Mutating a minibinder against a maltose transport protein

The target is the maltose/maltodextrin transport ATP-binding protein.

Target sequence: MNFLPVKVTATAIEQVQVELPNRQQIWLPVESRGVQVGANMSLGIRPEHLLPSDIADVTLEGEVQVVEQLGHETQIHIQIPAIRQNLVYRQNDVVLVEEGATFAIGLPPERCHLFRGGWQRMSSSASRAGCLRPP

Starting binder sequence: SSHRRMRNLIDSILDLVFSGKDFSAEEILREVRRFLRQNPGISAEDFLNERMEMFGRRMNEAESKLSEKELERIMERMKRLMDELADGLEADAQ

Predicted structure:
Amino acid sequence: MNFLPVKVTATAIEQVQVELPNRQQIWLPVESRGVQVGANMSLGIRPEHLLPSDIADVTLEGEVQVVEQLGHETQIHIQIPAIRQNLVYRQNDVVLVEEGATFAIGLPPERCHLFRGGWQRMSSSASRAGCLRPP
Amino acid sequence: SSHRRMRNLIDSILDLVFSGKDFSAEEILREVRRFLRQNPGISAEDFLNERMEMFGRRMNEAESKLSEKELERIMERMKRLMDELADGLEADAQ
């Protein structure tokens, strides 16, 4: 399961809007009860639920770190800017992609999960700390 | 080291989440609070982030071994635990 940090930007009945690390905003069809605007959360998505970028409305772009050919499936490990953990993309086809290449993946809203307590540490950004942490 | 002790505690929590056995979120929260008091160099944020990373790795390994229904149960169990831990730890920070 992949996790990425998100910030809640709006709530509605049975929907939560979040800001992704690339600043895109996406509405997720998830429970909004107890969710507060401005909260930092974790967006979870399973590797096999990620989409090819050419059929997705929302995409994330990164650099391929590892390609694993596991028989009839391929697992691609992608480093995405501002996300500490590499995302794993799994496809039941042979995917011809090289390590070091730029690769985009699609993020389907209906497959996303929200988890509380998804804090992200930035290595050196004081601007993030200043925006989110009044003394 | 304090980071090794943190990972050991998280492993124990994840063992419970994946086991299917009942667990007390209040008892787990009590153990996490004790750990954070005993290890002031580790923030609640650090703990929660490491837990998410470790949970993600276990889920990646389990996805080839467990059924969809088992994986959904594990995610639901983790979501409930996360809500309890986040609520308790945020209250402590106030």

All structures and changes in binding described here are computed predictions, not laboratory measurements.

The first mutant of the binder combines Arg58→Met and Asn60→Glu in helix 3 with Lys79→Ser in helix 4. Arg58 has no steady contact, Asn60 hydrogen-bonds to the backbone of target Met1, and Lys79 bonds to target His113 and rests on Phe115. The predicted verdict is an impaired binder, so the starting design remains the incumbent, the best so far. No reliable pose emerges, and no single mutation can be blamed.

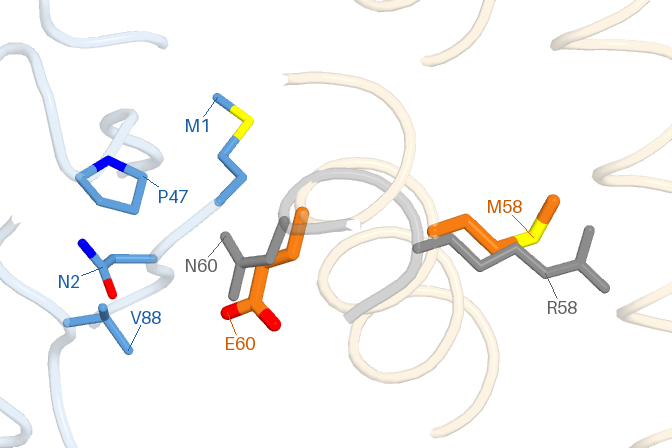
Asn60→Glu and Arg58→Met near target Met1, Asn2, Pro47 and Val88, with old side chains gray, new ones orange and target residues blue. These views use one predicted model apiece and draw its polar contacts as dashes; the text goes by what most predictions agree on, which may be fewer bonds.

Glu68→Arg, in helix 4, replaces a residue that forms a salt bridge with target Arg46 while lying near target Glu48. This mutant is modelled as a worse binder than the incumbent. It cannot be placed with confidence, probably because an attraction to Arg46 becomes a repulsion.

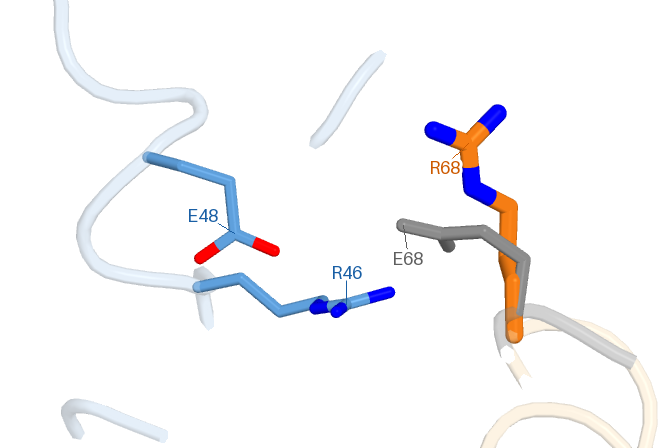
Glu68→Arg with target Arg46 and Glu48.

Met75→Ile alters a helix 4 residue lying against target Met1 and His113. Its predicted affinity comes out ahead, and it becomes the incumbent. The binder shifts: Ile75 keeps both partners and, along with Leu71, reaches target Arg46, while Phe55 meets target Phe115 and Leu48 leaves target Trp119. A stiffer, branched side chain may seat the helix better.

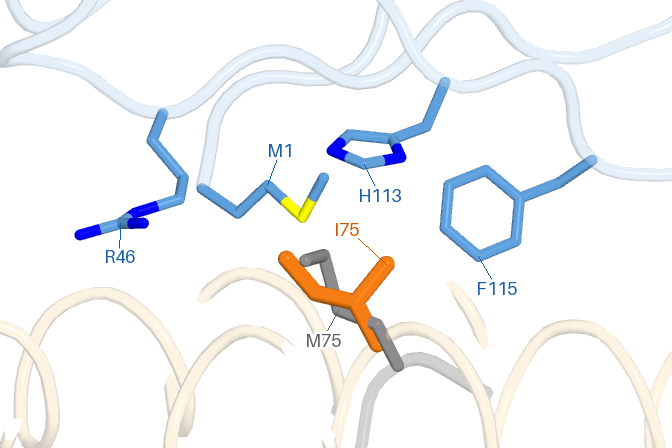
Met75→Ile with target Met1, Arg46, His113 and Phe115.

Asn60→Glu, now alone, changes the residue bonded to the backbone of target Met1. The computed verdict is an equivalent binder, and the mutation is not kept. Glutamate preserves the hydrogen bond, which may explain the tie, although Glu68 and Ile75 lose contacts with target His49 and Arg46, respectively.

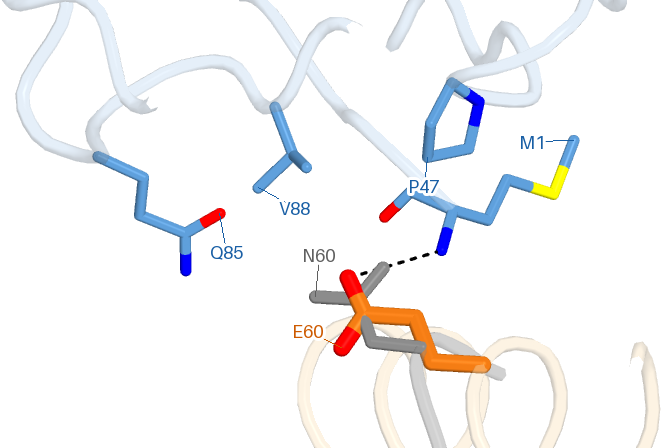
Asn60→Glu with target Met1, Pro47, Gln85 and Val88.

Asn60→Asp puts a shorter acid at the same contact with target Met1. This mutant is predicted to bind better than the incumbent and replaces it. The backbone bond persists, so the contacts alone do not explain the gain. Perhaps a negative charge suits the target's amino terminus when held at asparagine's length.

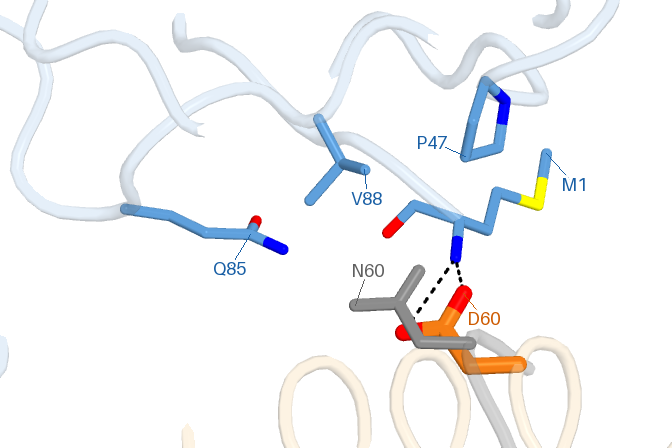
Asn60→Asp with target Met1, Pro47, Gln85 and Val88.

The next mutant joins Glu45→Ile and Met52→Ile in helix 3 with Ile75→Lys. Glu45 grazes the target loop around Trp119, Met52 lies on target Phe3, Phe115 and Trp119, and Ile75 now covers target Met1, His113 and Phe115. Predicted affinity comes out far behind, with no dependable pose. Burying a charge at position 75 is a plausible cause, but the other mutations may contribute.

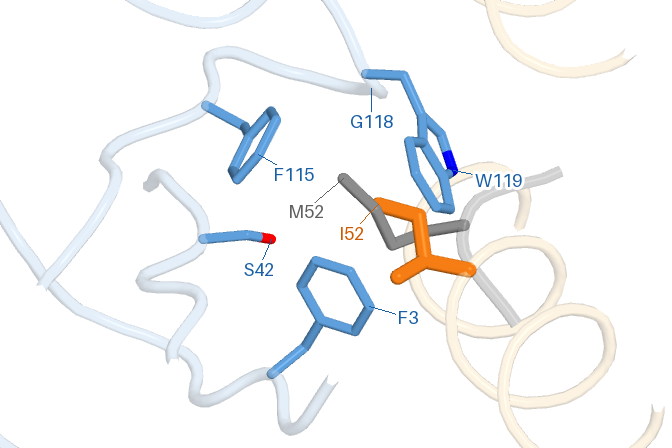
Met52→Ile with target Phe3, Ser42, Phe115 and Trp119.

Arg80→Asn changes a helix 4 residue with no lasting target contact. The predicted verdict is an equivalent binder, and Arg80 stays. Asparagine also finds no partner, which probably accounts for the tie, though the binder shifts and its Met52 and Met82 gain contacts.

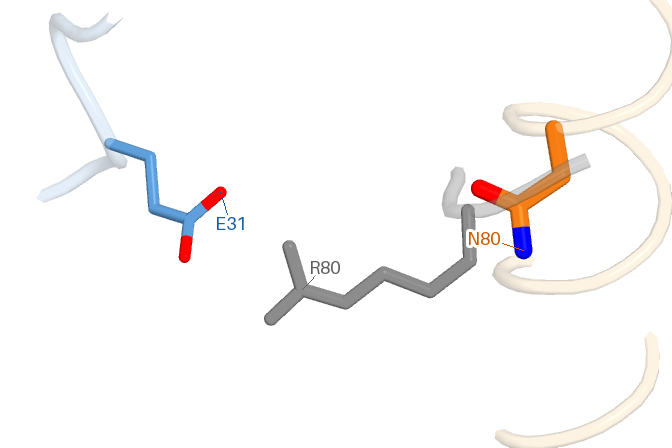
Arg80→Asn with target Glu31.

Glu68→Arg returns, now alongside Ile75 and Asp60, again replacing the salt-bridge partner of target Arg46. The mutant is modelled as a far worse binder than the incumbent. Arg68 sits close to Arg46, and binder Gly56 loses its backbone hydrogen bond to target Met1. Repulsion between the arginines would explain both results at this position.

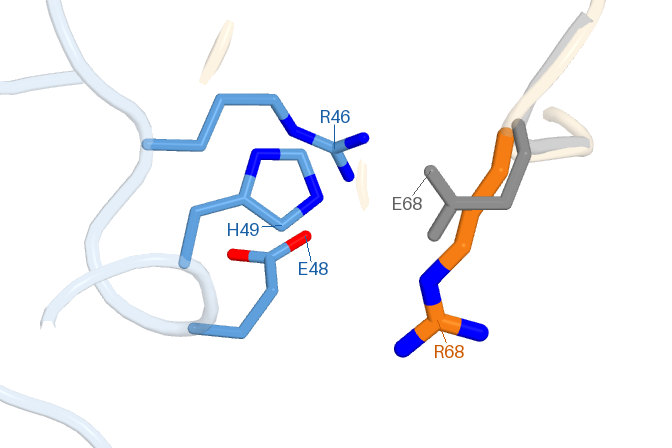
Glu68→Arg with target Arg46, Glu48 and His49.

Glu72→Arg reverses a charge one turn along helix 4, where the glutamate only brushes target Arg46. Computed affinity comes out even, and the incumbent stands. Arg72 makes no steady contact, so it presumably has room to avoid the repulsion that Arg68 meets.

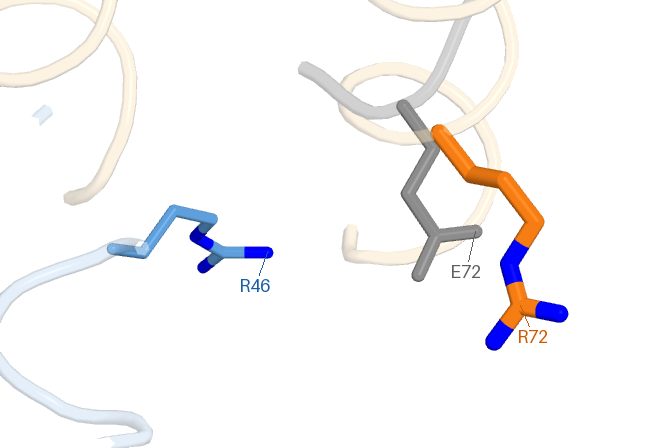
Glu72→Arg with target Arg46.

Ala86→Val enlarges a helix 4 residue resting against target Arg116. The predicted verdict is an improved binder, and Val86 is carried forward. Its partner is unchanged, but the extra methyl groups may cover more of the arginine's hydrocarbon stem.

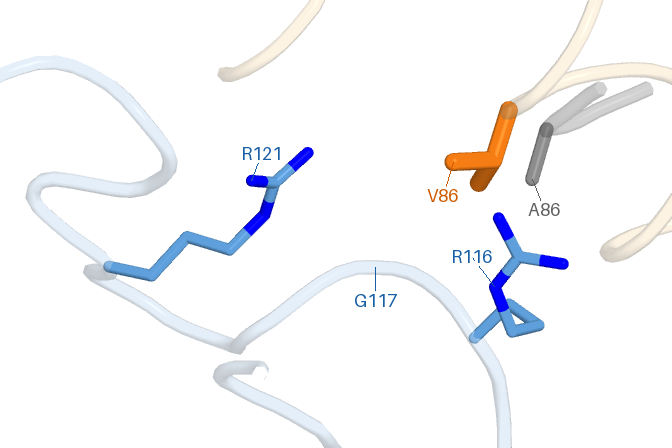
Ala86→Val with target Arg116, Gly117 and Arg121.

Ile75→Met, Lys79→Ala and Val86→Ala together alter the face of helix 4 that meets target Met1, His113, Phe115 and Arg116. This mutant is expected to bind far worse than the incumbent. Met75 keeps the same partners, but Ala79 loses target His113, Ala86 scarcely reaches target Arg116, and the binder's Gly56 backbone bond disappears. Undoing two earlier gains probably contributes, and the share due to Ala79 cannot be separated.

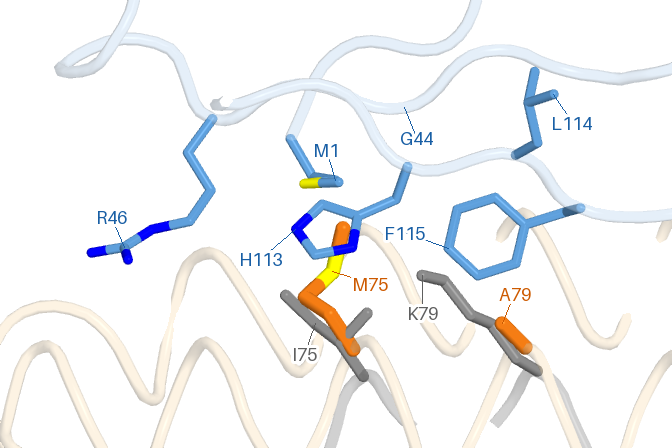
Ile75→Met and Lys79→Ala with target Met1, Arg46, His113 and Phe115.

Met59→Tyr places an aromatic ring where helix 3 leans on target Met1. Predicted affinity comes out far behind. Tyr59 keeps that contact and adds a hydrogen bond to target Arg46, but the binder moves, breaking the Gly56 backbone bond and parting Glu63 from target Glu48. The ring seems too bulky, and its new contacts may cost more than they bring.

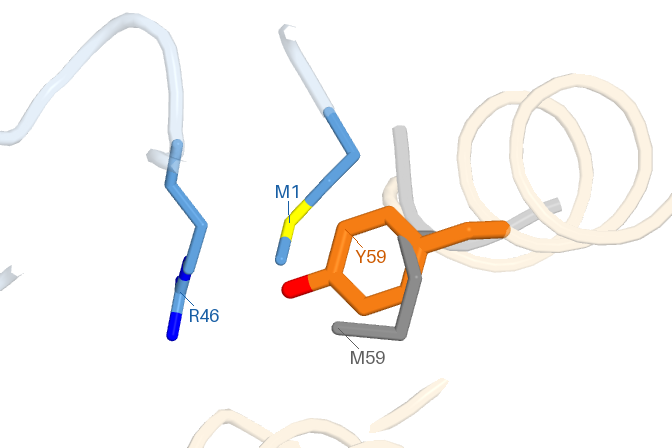
Met59→Tyr with target Met1 and Arg46.

Asp83→Glu lengthens a helix 4 acid that just reaches target Arg116. The computed verdict is an equivalent binder, so Asp83 remains. Glu83 lies against Arg116 but also approaches target Glu31, and the added packing and repulsion may cancel.

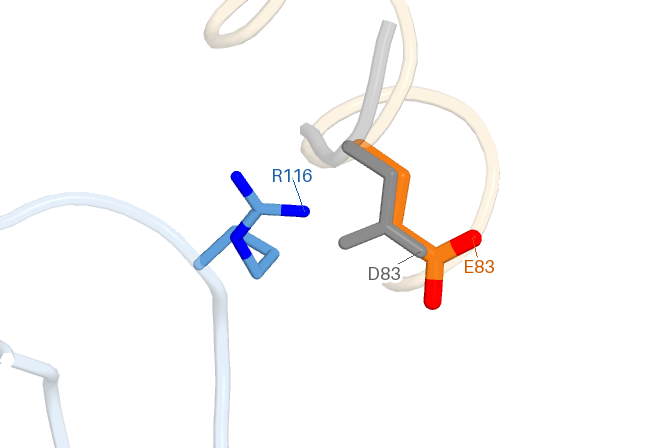
Asp83→Glu with target Arg116.

Glu63→Gln neutralizes a helix 3 residue that forms a salt bridge with target Arg90 while touching target Glu48. The mutant is predicted to bind about as well as the incumbent and is set aside. Gln63 touches both residues and hydrogen-bonds to Arg90, apparently trading the salt bridge for relief from a like charge.

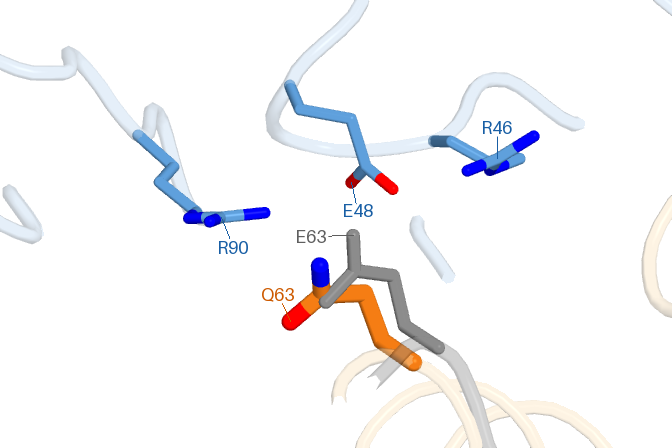
Glu63→Gln with target Arg46, Glu48 and Arg90.

Lys79→Ser, on its own, shortens the side chain that bonds to target His113 and lies across it and Phe115. Modelled affinity comes out even, leaving the incumbent in place. Ser79 still touches Phe115, and binder Glu72 picks up a hydrogen bond to His113, suggesting that the lysine's bond is replaceable.

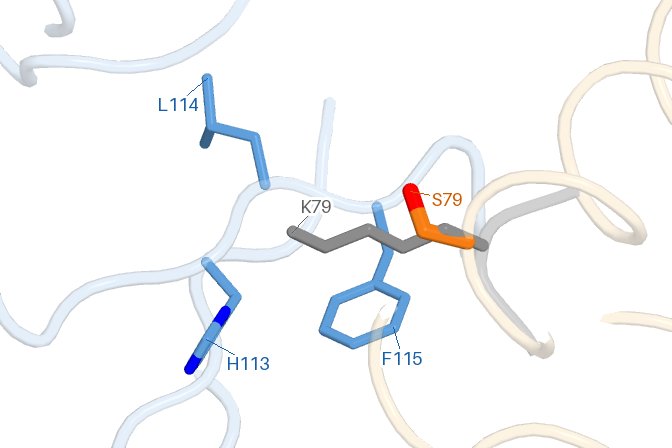
Lys79→Ser with target His113, Leu114 and Phe115.

Ile75→Arg changes the residue nestled among target Met1, His113 and Phe115. The predicted verdict is a greatly impaired binder, with no trustworthy pose. This largely nonpolar patch probably cannot accommodate a long, charged side chain, which also fits the earlier mutant containing Lys75.

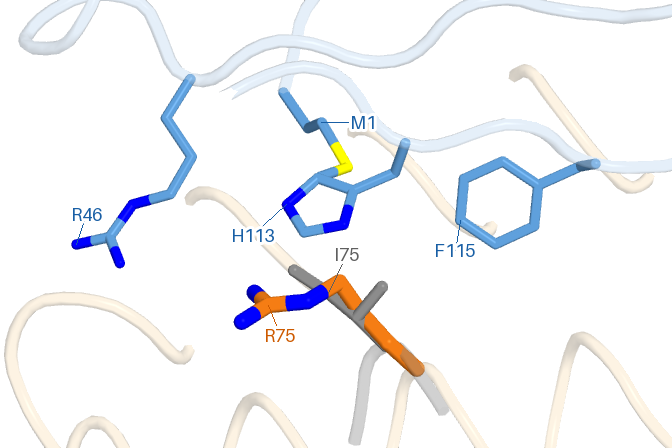
Ile75→Arg with target Met1, Arg46, His113 and Phe115.

Asn49→Asp adds a charge where helix 3 touches target Trp119. The mutant is modelled as about as good a binder as the incumbent and is not retained. Asp49 hydrogen-bonds to the tryptophan instead of packing against it, seemingly an even exchange.

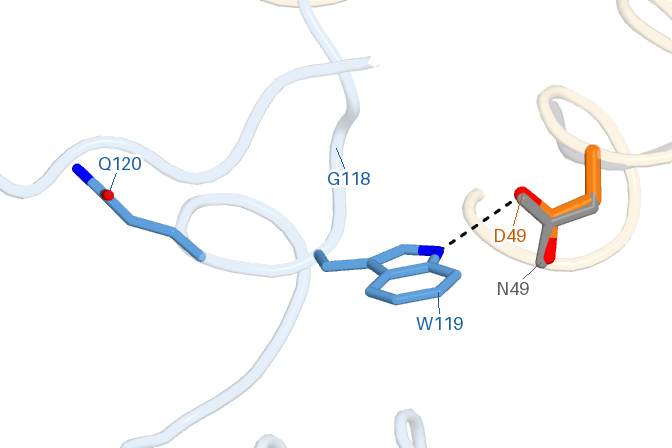
Asn49→Asp with target Gly118, Trp119 and Gln120.

Leu48→Glu and Arg51→Leu in helix 3 come together with Lys79→Ile. Leu48 and Arg51 have no steady partners, while Lys79 engages target His113 and Phe115. Predicted affinity comes out far ahead, and all three mutations are kept. Ile79 rests on target Phe115, binder Glu48 skims target Gly117 and Gly118, and Leu51 has no lasting contact. Elsewhere, binder Asp46 gains a salt bridge to target Arg121, and Asn49 meets target Gly118 and Arg121. Better nonpolar packing and a closer fit to this loop may both help, but no single mutation can be credited.

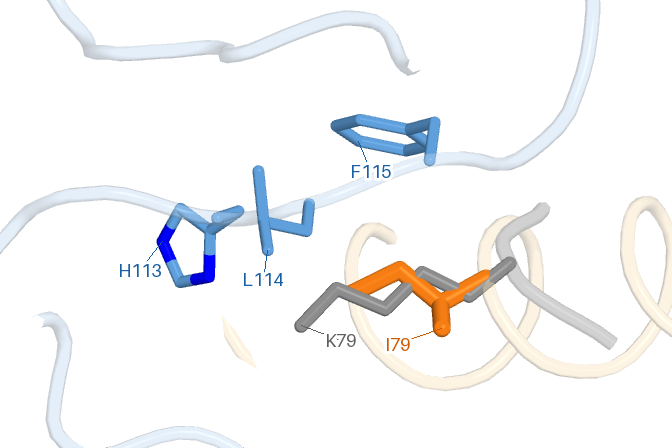
Lys79→Ile with target His113, Leu114 and Phe115.

The best design overall carries Leu48→Glu, Arg51→Leu, Asn60→Asp, Met75→Ile, Lys79→Ile and Ala86→Val. Its interface is modelled with confidence, and it is predicted to bind far better than the starting design.

Final binder sequence: SSHRRMRNLIDSILDLVFSGKDFSAEEILREVRRFLRQNPGISAEDFENELMEMFGRRMDEAESKLSEKELERIIERMIRLMDELVDGLEADAQ

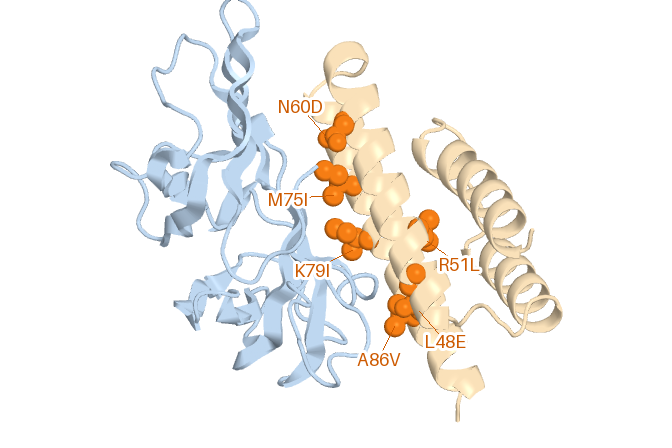
The final complex, with the target pale blue, the binder pale orange and side chains that differ from the start as orange spheres.

Against this target, the predictions favor a nonpolar center on binder helices 3 and 4, where Met52, Phe55, Met59, Ile75 and Ile79 cover target Met1, Phe3, His113 and Phe115. Isoleucine is preferred to methionine at position 75, and valine to alanine at position 86, beside target Arg116. The backbone of target Met1 is held by binder Gly56 and by position 60, where aspartate does better than asparagine or glutamate.

Around that center, the modelled binder sets acids against the target's arginines: Glu68 meets Arg46 and Arg111, Asp87 and Glu90 meet Arg116, and Asp46, Glu50 and Glu53 meet Arg121. Of these acids only Glu68 is probed directly, while binder positions 49, 63, 72, 80 and 83 tolerate the substitutions tried. The predictions argue against a positive charge at 68 or 75, a bulky ring at 59, and changes that pull binder Gly56 away from target Met1.